The target is a redoxin domain-containing protein from Halobacteria, or possibly one domain of it.

Target sequence: MLEIGDDAPDVTAPMATPEAARETDRGSYTGDDVREFSLSDPLEDGPVVLAFYPGVFSRTCTRELCELRDWKADLADLDAPLYGVSVDSPWSLLAFIDEYDLQYPLVSGFNNDVIDDFGVRREDSIMRGIANRAVFVVAPDGTVTYTWKATEPLTFPDTDEVEAAVAEAAGTK

Starting design: SPAEDALRDFERKMRLLMDAMKNDFANVDAMRGGMSEEEYRDYSRNALRYHIILFEIIYIDYLQQ

Folding the sequences together gives this model.
């Protein structure tokens, strides 16, 4: 797992956005509905929050993404974009955004290295290959300034910790 | 009943999985012309593998209810 002080790799990956999910009939998403995420793009405007999670179609993951949505709402004063990241395909992520009316984008780690580049890929026998639950803050200079990894299921970091980390990262140029 | 509710939830999630599979494989197939045979084979295998994992998760969740 990346540590505080490490350079975050300049990752690119497919991305499902709320705008694209709402403009297309569910079950008929195509490549035209998928956007490209590049970490360097939002970093031009300030710190970035990345929230890794296992996936979108289990009971546990549904609860986790609803809690991520609620946690994101508690970060309403945060002056930083938040991106969810999982192994799901970009078309499955579009369907999930629409089903649960999510207001933040989801980045697809399907068939790419994004999850490995942050060192958060799970290694257990049944669930191997999915992401562990983890949160990173990346400063505008591309350095990791905050890390959190779940030690218990269905947990997120304290919103005050993430807000403080973002504020500190925004002050470092 | 609780048993009927659990079965209804499982059927709903299986329908969502089947819709996701249909959409994912249609898009994998549409990308074939832009890939080598090896790339297409890898992508198809990874897509199939992904949906098998999703099925296992949904089924395990059902058994635990």
């Amino acid at each position: 797992m990346l540590e505080i002080g490490d350079d975050a790799p300049d990752v690119t990956a497919p991305m499902a956005t709320p705008e694209a999910a709402r403009e297309t009939d569910r079950g008929s998403y195509t490549g035209d509905d998928v956007r490209e995420f590049s970490l360097s793009d939002p970093l031009e405007d300030g710190p970035v929050v990345l929230a890794f999670y296992p996936g979108v179609f289990s009971r546990t993951c549904t609860r986790e993404l609803c809690e991520l949505r609620d946690w994101k709402a508690d970060l309403a004063d945060l002056d930083a974009p938040l991106y969810g990241v999982s192994v799901d395909s970009p078309w499955s992520l579009l369907a999930f955004i629409d089903e649960y009316d999510l207001q933040y984008p989801l980045v697809s780690g399907f068939n790419n290295d994004v999850i490995d580049d942050f060192g958060v890929r799970r290694e257990d026998s049944i669930m191997r290959g999915i992401a562990n639950r983890a949160v990173f803050v990346v400063a505008p200079d591309g350095t990791v300034t905050y890390t959190w990894k779940a030690t218990e299921p269905l947990t997120f970091p304290d919103t005050d910790e993430v807000e403080a980390a973002v504020a500190e990262a925004a002050g470092t140029k | 009943s609780p048993a009927e509710d659990a079965l209804r939830d499982f059927e709903r999630k299986m329908r969502l999985l089947m819709d996701a599979m249909k959409n994912d494989f249609a898009n994998v197939d549409a990308m074939r012309g832009g890939m080598s045979e090896e790339e297409y084979r890898d992508y198809s295998r990874n897509a199939l593998r992904y949906h098998i994992i999703l099925f296992e998760i949904i089924y395990i969740d059902y058994l635990q209810q």

The starting design, a 65-residue minibinder, has no well-defined placement on the target. Every structure and binding effect described here comes from computation rather than experiment. Residues belong to the binder unless identified as the target's.

## Variant 1: Lys13Arg

Problem: Lys13 lies in the first helix, with no dependable contacts to inspect. What's the likely effect of Lys13Arg?

Solution: A gain in binding is predicted, and the mutation is kept. Arg13 hydrogen-bonds to the target's Phe57 backbone and Thr62, and rests against target Ser58 and Arg59. Its branched guanidinium group probably bridges partners that lysine's single amine cannot.

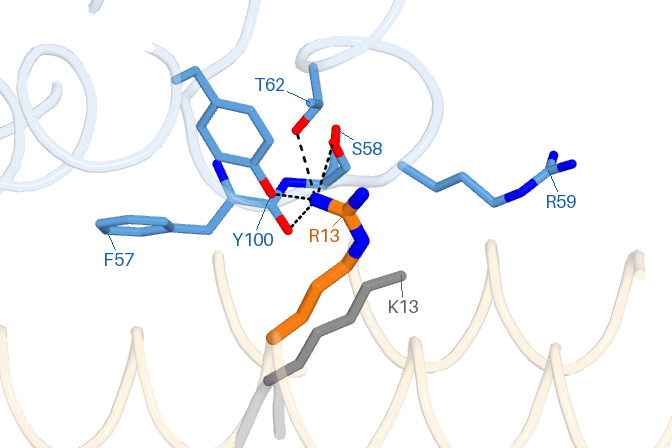
Lys13Arg, with the old side chain gray, the new one orange, and target residues including Phe57 and Thr62 blue. In every panel, a dashed line is a polar contact in that particular model; the discussion ignores those that don't recur across predictions.

## Variant 2: Met31Leu

Problem: Met31, in the first helix, leans on target Trp91. Would the Met31Leu variant be expected to bind the target less well than the best design so far?

Solution: No, comparable binding is expected, and methionine stays. Leucine only grazes the tryptophan and Tyr50 loses a hydrogen bond, but new packing by Ala47 and Ile58 may compensate.

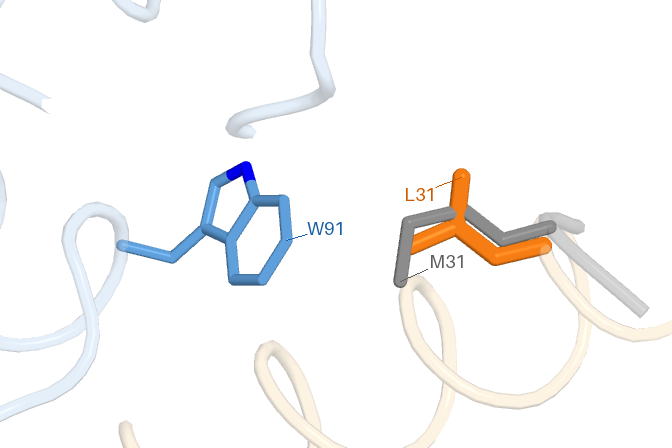
Met31Leu beside target Trp91.

## Variant 3: Leu16Ile

Problem: Leu16, midway along the first helix, meets target Phe57. Is Leu16Ile predicted to bind worse?

Solution: Yes, the prediction is worse, so leucine stays. Isoleucine still meets the ring, while Tyr50 loses contact with target Val87. Branching nearer the backbone may shift the fit.

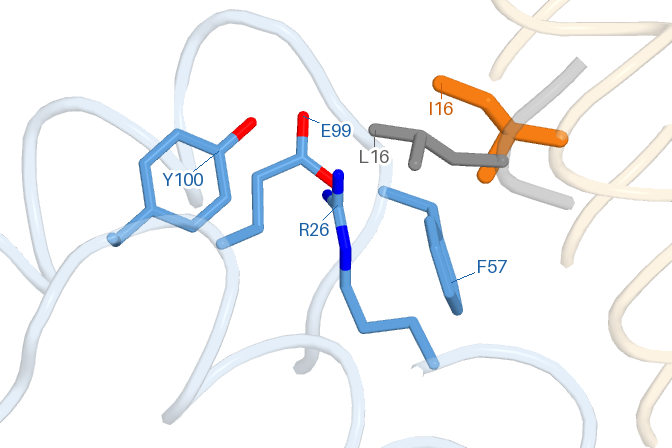
Leu16Ile with target Phe57, Glu99 and Tyr100.

## Variant 4: Asn27Leu

Problem: First-helix Asn27 hydrogen-bonds to the target's Tyr29 backbone and touches target Trp91. Is Asn27Leu predicted to bind more strongly?

Solution: No, it is predicted to bind far more weakly and is dropped. The binder can no longer be placed reliably. Leucine is similar in size but nonpolar, suggesting that the hydrogen bond matters.

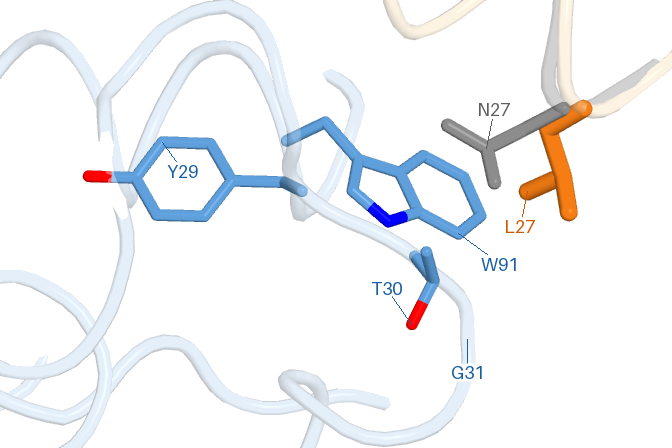
Asn27Leu near target Tyr29 and Trp91.

## Variant 5: Arg13Thr and Asp61Ser

Problem: Arg13 bonds to target Phe57 and Thr62, and second-helix Asp61 to target Arg59 and Thr60. If we introduce Arg13Thr and Asp61Ser, does computed binding go down?

Solution: Yes, predicted binding drops, and neither is kept. No clear binding mode remains. Both shorter side chains may fall short of their partners, though their effects cannot be separated.

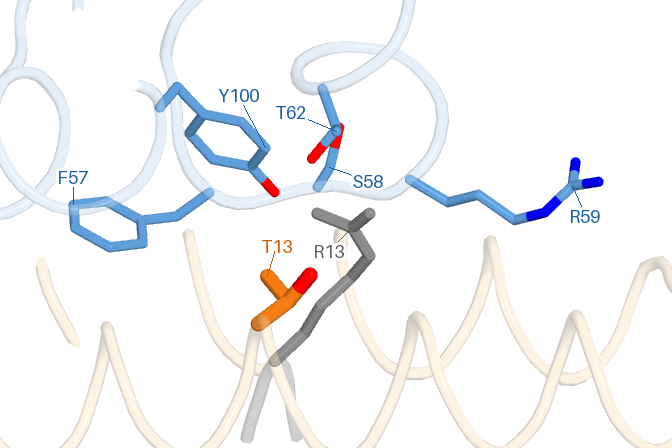
Arg13Thr with target Phe57, Arg59 and Thr62.

## Variant 6: Asp61Glu

Problem: Asp61 hydrogen-bonds to the backbone of target Arg59 and Thr60, and to that threonine's side chain. What impact does Asp61Glu have on modelled binding strength?

Solution: Predicted strength increases greatly, making this the best design so far. Glu61 retains those bonds and also touches target Ser58. Elsewhere, Asp24 gains a bond to the target's Ser92 backbone, while Tyr50 loses its bonds to target Asp88 and Ser92. The extra methylene may let the carboxylate hold on while the helices settle more comfortably.

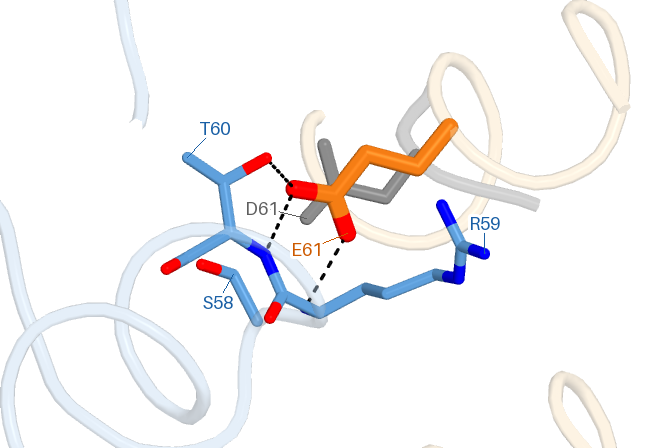
Asp61Glu against target Ser58, Arg59 and Thr60.

## Variant 7: Asp9Glu and Asp24Leu

Problem: In the first helix, Asp9 brushes target Arg59, and Asp24 hydrogen-bonds to target Ser89 and Ser92. What's the likely effect of Asp9Glu with Asp24Leu?

Solution: A large loss in binding is predicted, so both aspartates stay. Glu9 skims target Thr60, and Leu24 lies against target Trp91 and Phe110. That packing probably cannot repay the lost serine bonds, and Arg12 and Arg13 lose hydrogen bonds too.

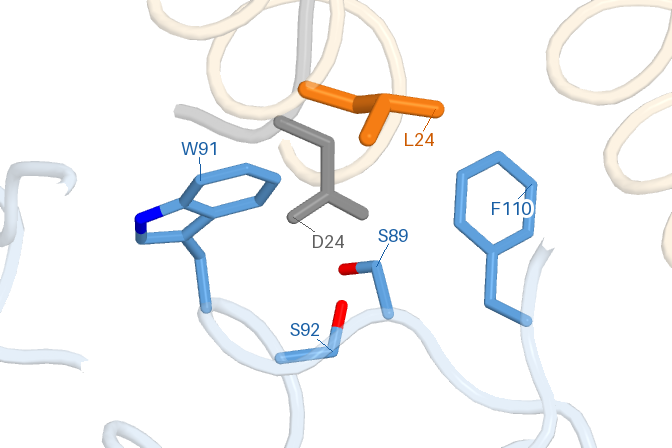
Asp24Leu among target Ser89, Trp91, Ser92 and Phe110.

## Variant 8: Glu61Trp

Problem: Glu61 holds the backbone of target Arg59 and Thr60. Would the Glu61Trp variant be expected to bind less well than the best design so far?

Solution: Yes, it is expected to bind much less well, and glutamate stays. The variant finds no convincing position on the target. Tryptophan cannot accept hydrogen bonds as a carboxylate does, and is probably too bulky here.

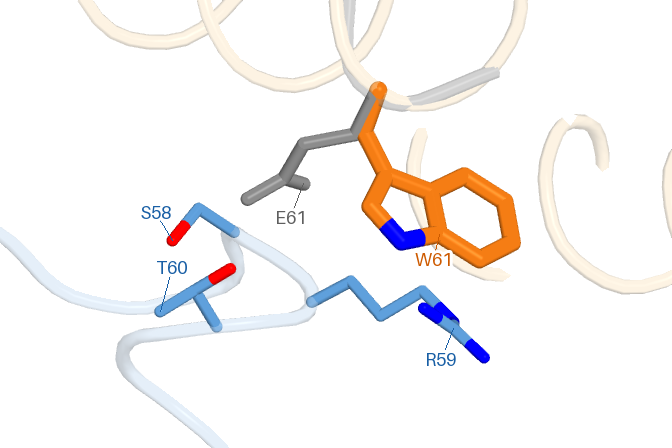
Glu61Trp, laid onto the earlier design's pose, with target Ser58, Arg59 and Thr60.

## Variant 9: Asp9Tyr and Asp42Tyr

Problem: Asp9 just reaches target Arg59, and second-helix Asp42 grazes target Asn111. Is a variant with Asp9Tyr and Asp42Tyr expected to bind worse?

Solution: Yes, it is predicted to be far worse and is discarded. Its placement becomes uncertain. The faint original contacts do not explain so large a loss.

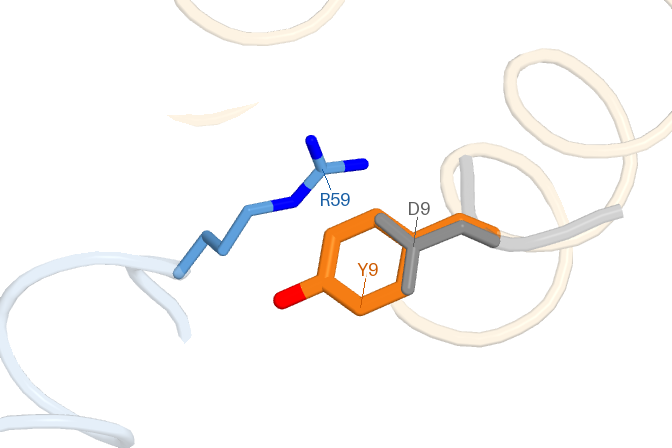
Asp9Tyr near target Arg59.

## Variant 10: Tyr50Val and Glu56Ile

Problem: In the second helix, Tyr50 touches target Val87, Phe110 and Gly129 and hydrogen-bonds to target Arg121, while Glu56 meets target Ile126. Are Tyr50Val and Glu56Ile together predicted to strengthen binding?

Solution: Yes, computed binding is stronger, and both carry forward. Val50 retains only the packing with target Val87 and Phe110, and Ile56 still meets target Ile126. Nonpolar side chains plausibly suit these hydrophobic neighbours better, but neither mutation can be credited alone.

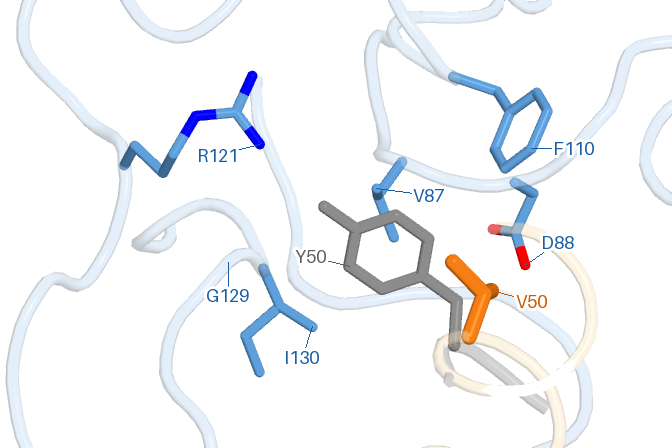
Tyr50Val with target Val87, Phe110, Arg121 and Gly129.

## Variant 11: Asn23Arg

Problem: First-helix Asn23 nestles against target Gly27 and Tyr29, hydrogen-bonding to the tyrosine's backbone. If we introduce Asn23Arg, does predicted binding go down?

Solution: Yes, modelled binding drops, so asparagine stays. Arginine touches target Tyr29 and Trp91 but loses the backbone bond. A short amide seems better matched to this target loop.

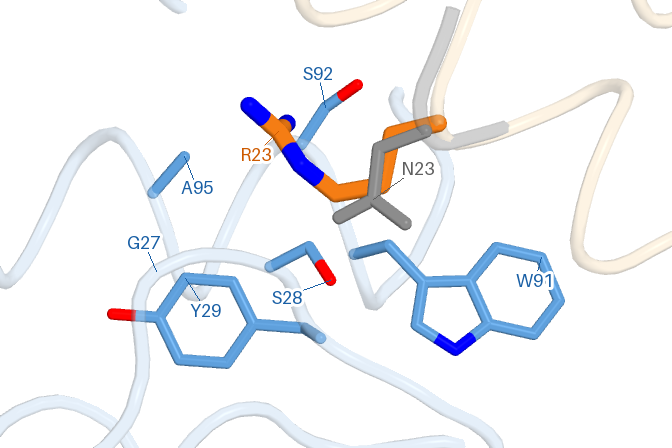
Asn23Arg beside target Gly27, Tyr29 and Trp91.

## Variant 12: Asn23Lys

Problem: Asn23 again starts out bonded to the backbone of target Tyr29. How does Asn23Lys affect computed binding strength?

Solution: Predicted strength decreases sharply, and the mutation is dropped. Lysine contacts only target Gly27. Like arginine it loses the hydrogen bond, but it also lacks aromatic packing, which may explain the larger penalty.

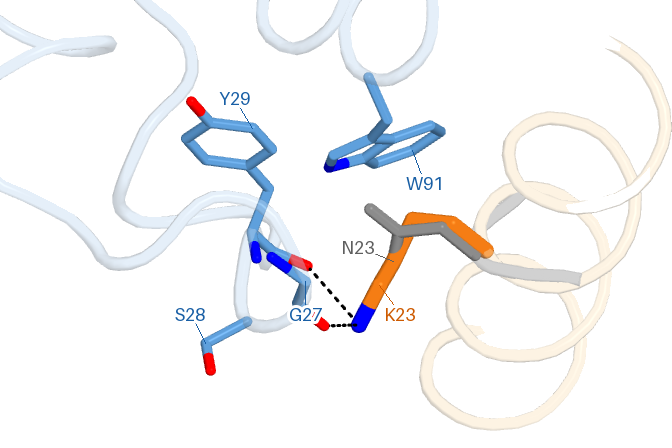
Asn23Lys with target Gly27, Tyr29 and Trp91.

## Variant 13: Arg13Gly and Leu54Tyr

Problem: Arg13 now bonds to target Phe57, Thr62 and Tyr100, while second-helix Leu54 sits against target Gly55. What's the likely effect of Arg13Gly with Leu54Tyr?

Solution: A large loss in binding is expected, and neither is retained. Tyr54 adds contact with target Phe57 and a hydrogen bond to target Asp88. However, Gly13 gives up arginine's bonds, and Glu61 loses its bond to the side chain of target Thr60. These losses probably outweigh the gains, and glycine may also loosen the helix.

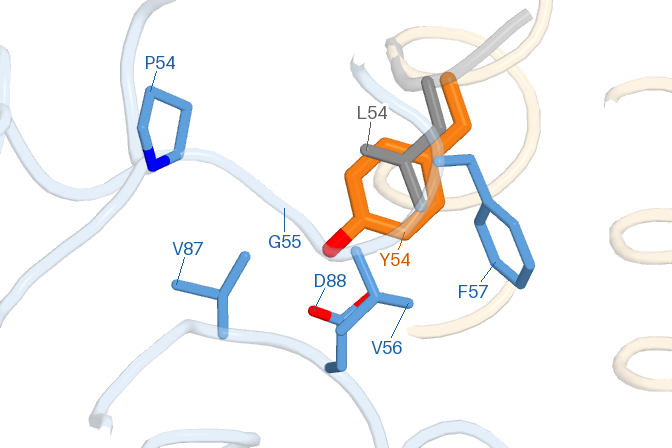
Leu54Tyr among target Gly55, Phe57 and Asp88.

## Variant 14: Arg49Pro

Problem: Second-helix Arg49 hydrogen-bonds to the backbone of target Arg128, bringing their positive charges close. Would the Arg49Pro variant be expected to bind the target less well?

Solution: Yes, it is predicted to bind far less well, so arginine stays. Pro49 makes no lasting target contact. Lacking a backbone amide hydrogen, proline probably distorts the helix, costing more than any relief from repulsion.

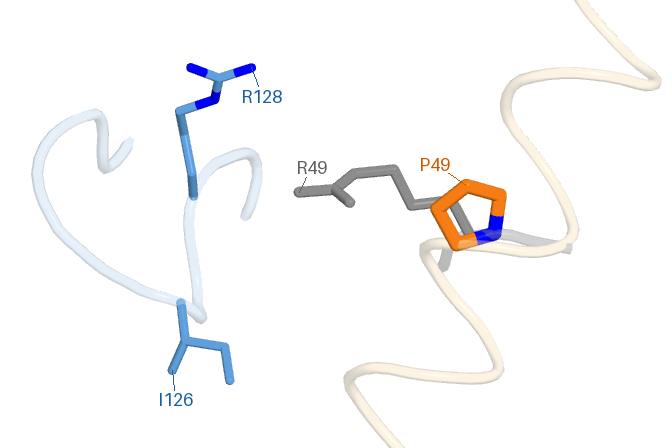
Arg49Pro near target Ile126 and Arg128.

## Variant 15: Met14Leu and Ala47Met

Problem: First-helix Met14 has no consistent target partner, and second-helix Ala47 touches target Phe110. Is a variant with Met14Leu and Ala47Met expected to bind worse?

Solution: No, it is predicted to bind better and becomes the best design so far. Met47 spans target Ser89, Trp91 and Phe110, Tyr43 gains contact with target Asn111, and Leu14 remains unengaged. Flexible methionine plausibly fills space beside the aromatic rings, although Leu14 could contribute through the binder's fold.

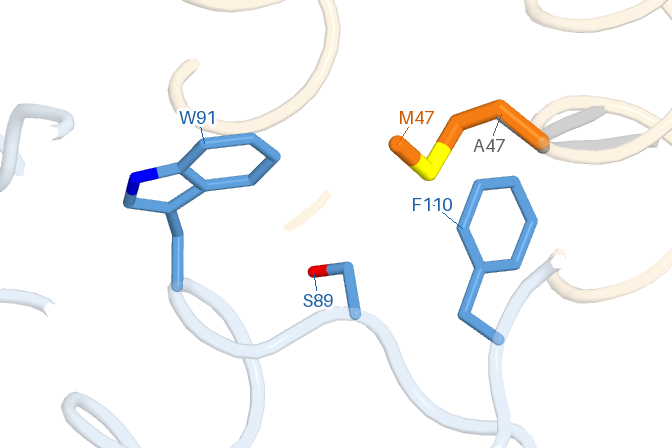
Ala47Met with target Ser89, Trp91 and Phe110.

## Variant 16: Asp24Leu and Ile60Arg

Problem: Asp24 bonds to target Ser89 and Ser92, while second-helix Ile60 skims target Met127. Are Asp24Leu and Ile60Arg together predicted to strengthen binding?

Solution: No, computed binding is much weaker, and both are dropped. Leu24 rests on target Ser89 and Trp91, and Arg60 on target Met127. Losing the serine bonds is again a likely cause, though Asp24Leu has not been tested alone.

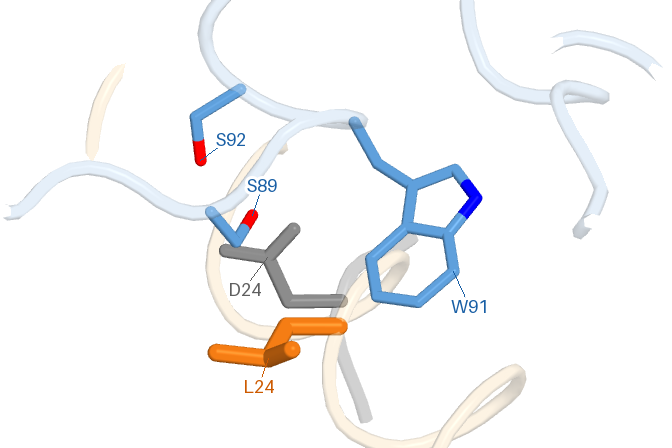
Asp24Leu beside target Ser89, Trp91 and Ser92.

## Variant 17: Asn46His and Arg49Ser

Problem: Second-helix Asn46 touches target Phe110 and hydrogen-bonds to target Asn111, and Arg49 engages target Arg128. If we introduce Asn46His and Arg49Ser, does modelled binding go down?

Solution: No, predicted binding holds steady, and the best design so far is unchanged. His46 preserves asparagine's contacts, while Ser49 has no regular partner. Arginine therefore seems dispensable, supporting the idea that proline's penalty comes from its backbone.

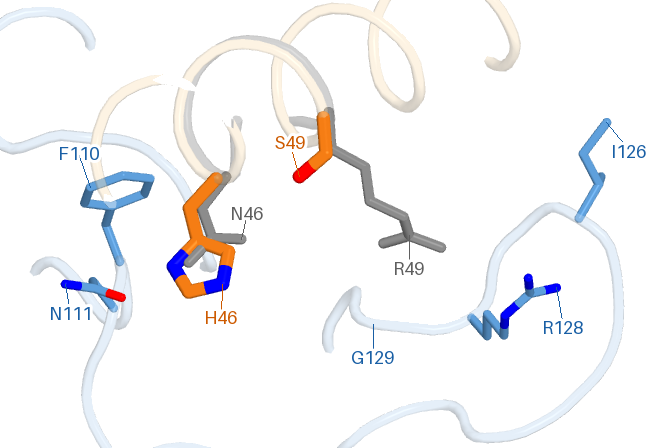
Asn46His and Arg49Ser with target Phe110, Asn111 and Arg128.

## Variant 18: Met47Gly and Ile60Glu

Problem: Met47 covers target Ser89, Trp91 and Phe110, and Ile60 brushes target Met127. What impact do Met47Gly and Ile60Glu have on predicted binding strength?

Solution: Expected strength decreases, so neither is kept. Gly47 scarcely reaches target Phe110, and Glu60 remains marginal against target Met127. Lost packing at position 47 is the simplest explanation, though the added charge may contribute.

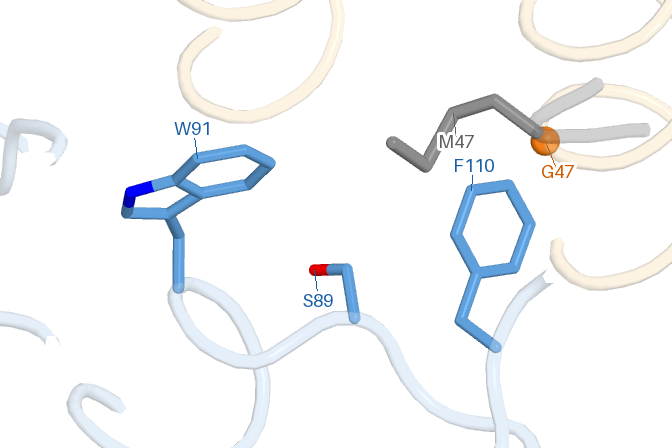
Met47Gly near target Ser89, Trp91 and Phe110.

## Variant 19: Asp9Asn and Asp24Lys

Problem: Asp9 lightly contacts target Arg59, and Asp24 bonds to target Ser89 and Ser92. What's the likely effect of Asp9Asn with Asp24Lys?

Solution: A large loss in binding is predicted, and the pair is discarded. No reliable complex emerges. Lysine cannot accept hydrogen bonds from the serines, which may be responsible, but losing the charge at position 9 could also matter.

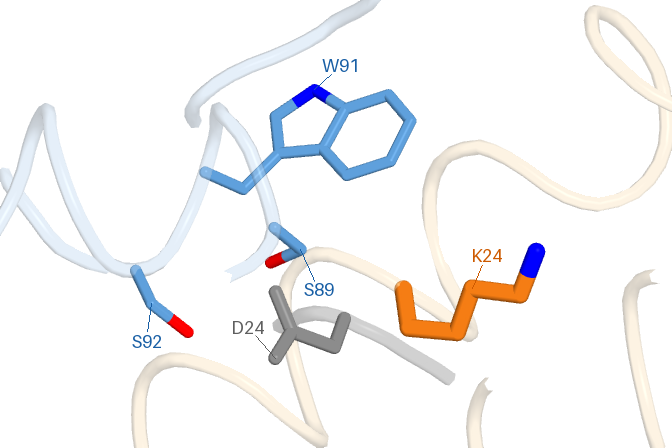
Asp24Lys with target Ser89, Trp91 and Ser92.

## What the predictions favor

The best design overall carries Lys13Arg, Met14Leu, Ala47Met, Tyr50Val, Glu56Ile and Asp61Glu. It has a confidently modelled interface and is predicted to bind far better than the start.

Final sequence: SPAEDALRDFERRLRLLMDAMKNDFANVDAMRGGMSEEEYRDYSRNMLRVHIILFIIIYIEYLQQ

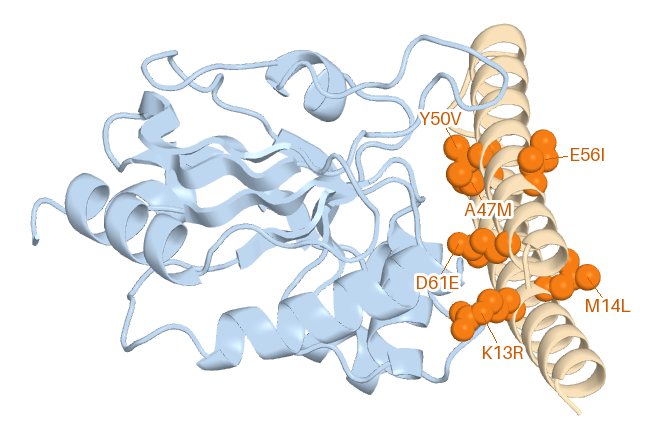
The final complex, with the target pale blue, the binder pale orange, and side chains that differ from the start as orange spheres.

The predictions favor long polar side chains along the target's Phe57 to Thr62 segment: arginine at binder position 13 and glutamate at 61, each supported by a single mutation. They favor asparagines at 23 and 27 for the target's Tyr29 backbone. Aspartate at 24 appears to suit target Ser89 and Ser92, although that evidence comes from paired mutations.

Against hydrophobic surfaces, they prefer leucine to isoleucine at 16, beside target Phe57. Paired mutations support methionine at 47 for target Trp91 and Phe110, valine at 50 for target Val87 and Phe110, and isoleucine at 56 for target Ile126. Leucine at 31 is tolerated, as is histidine at 46 together with serine at 49.

The predictions argue against replacing the hydrogen-bonding residues at 24, 27 and 61 with hydrophobic ones, placing long positive side chains at 23 or 24, putting proline within the second helix, or reducing well-packed side chains to glycine.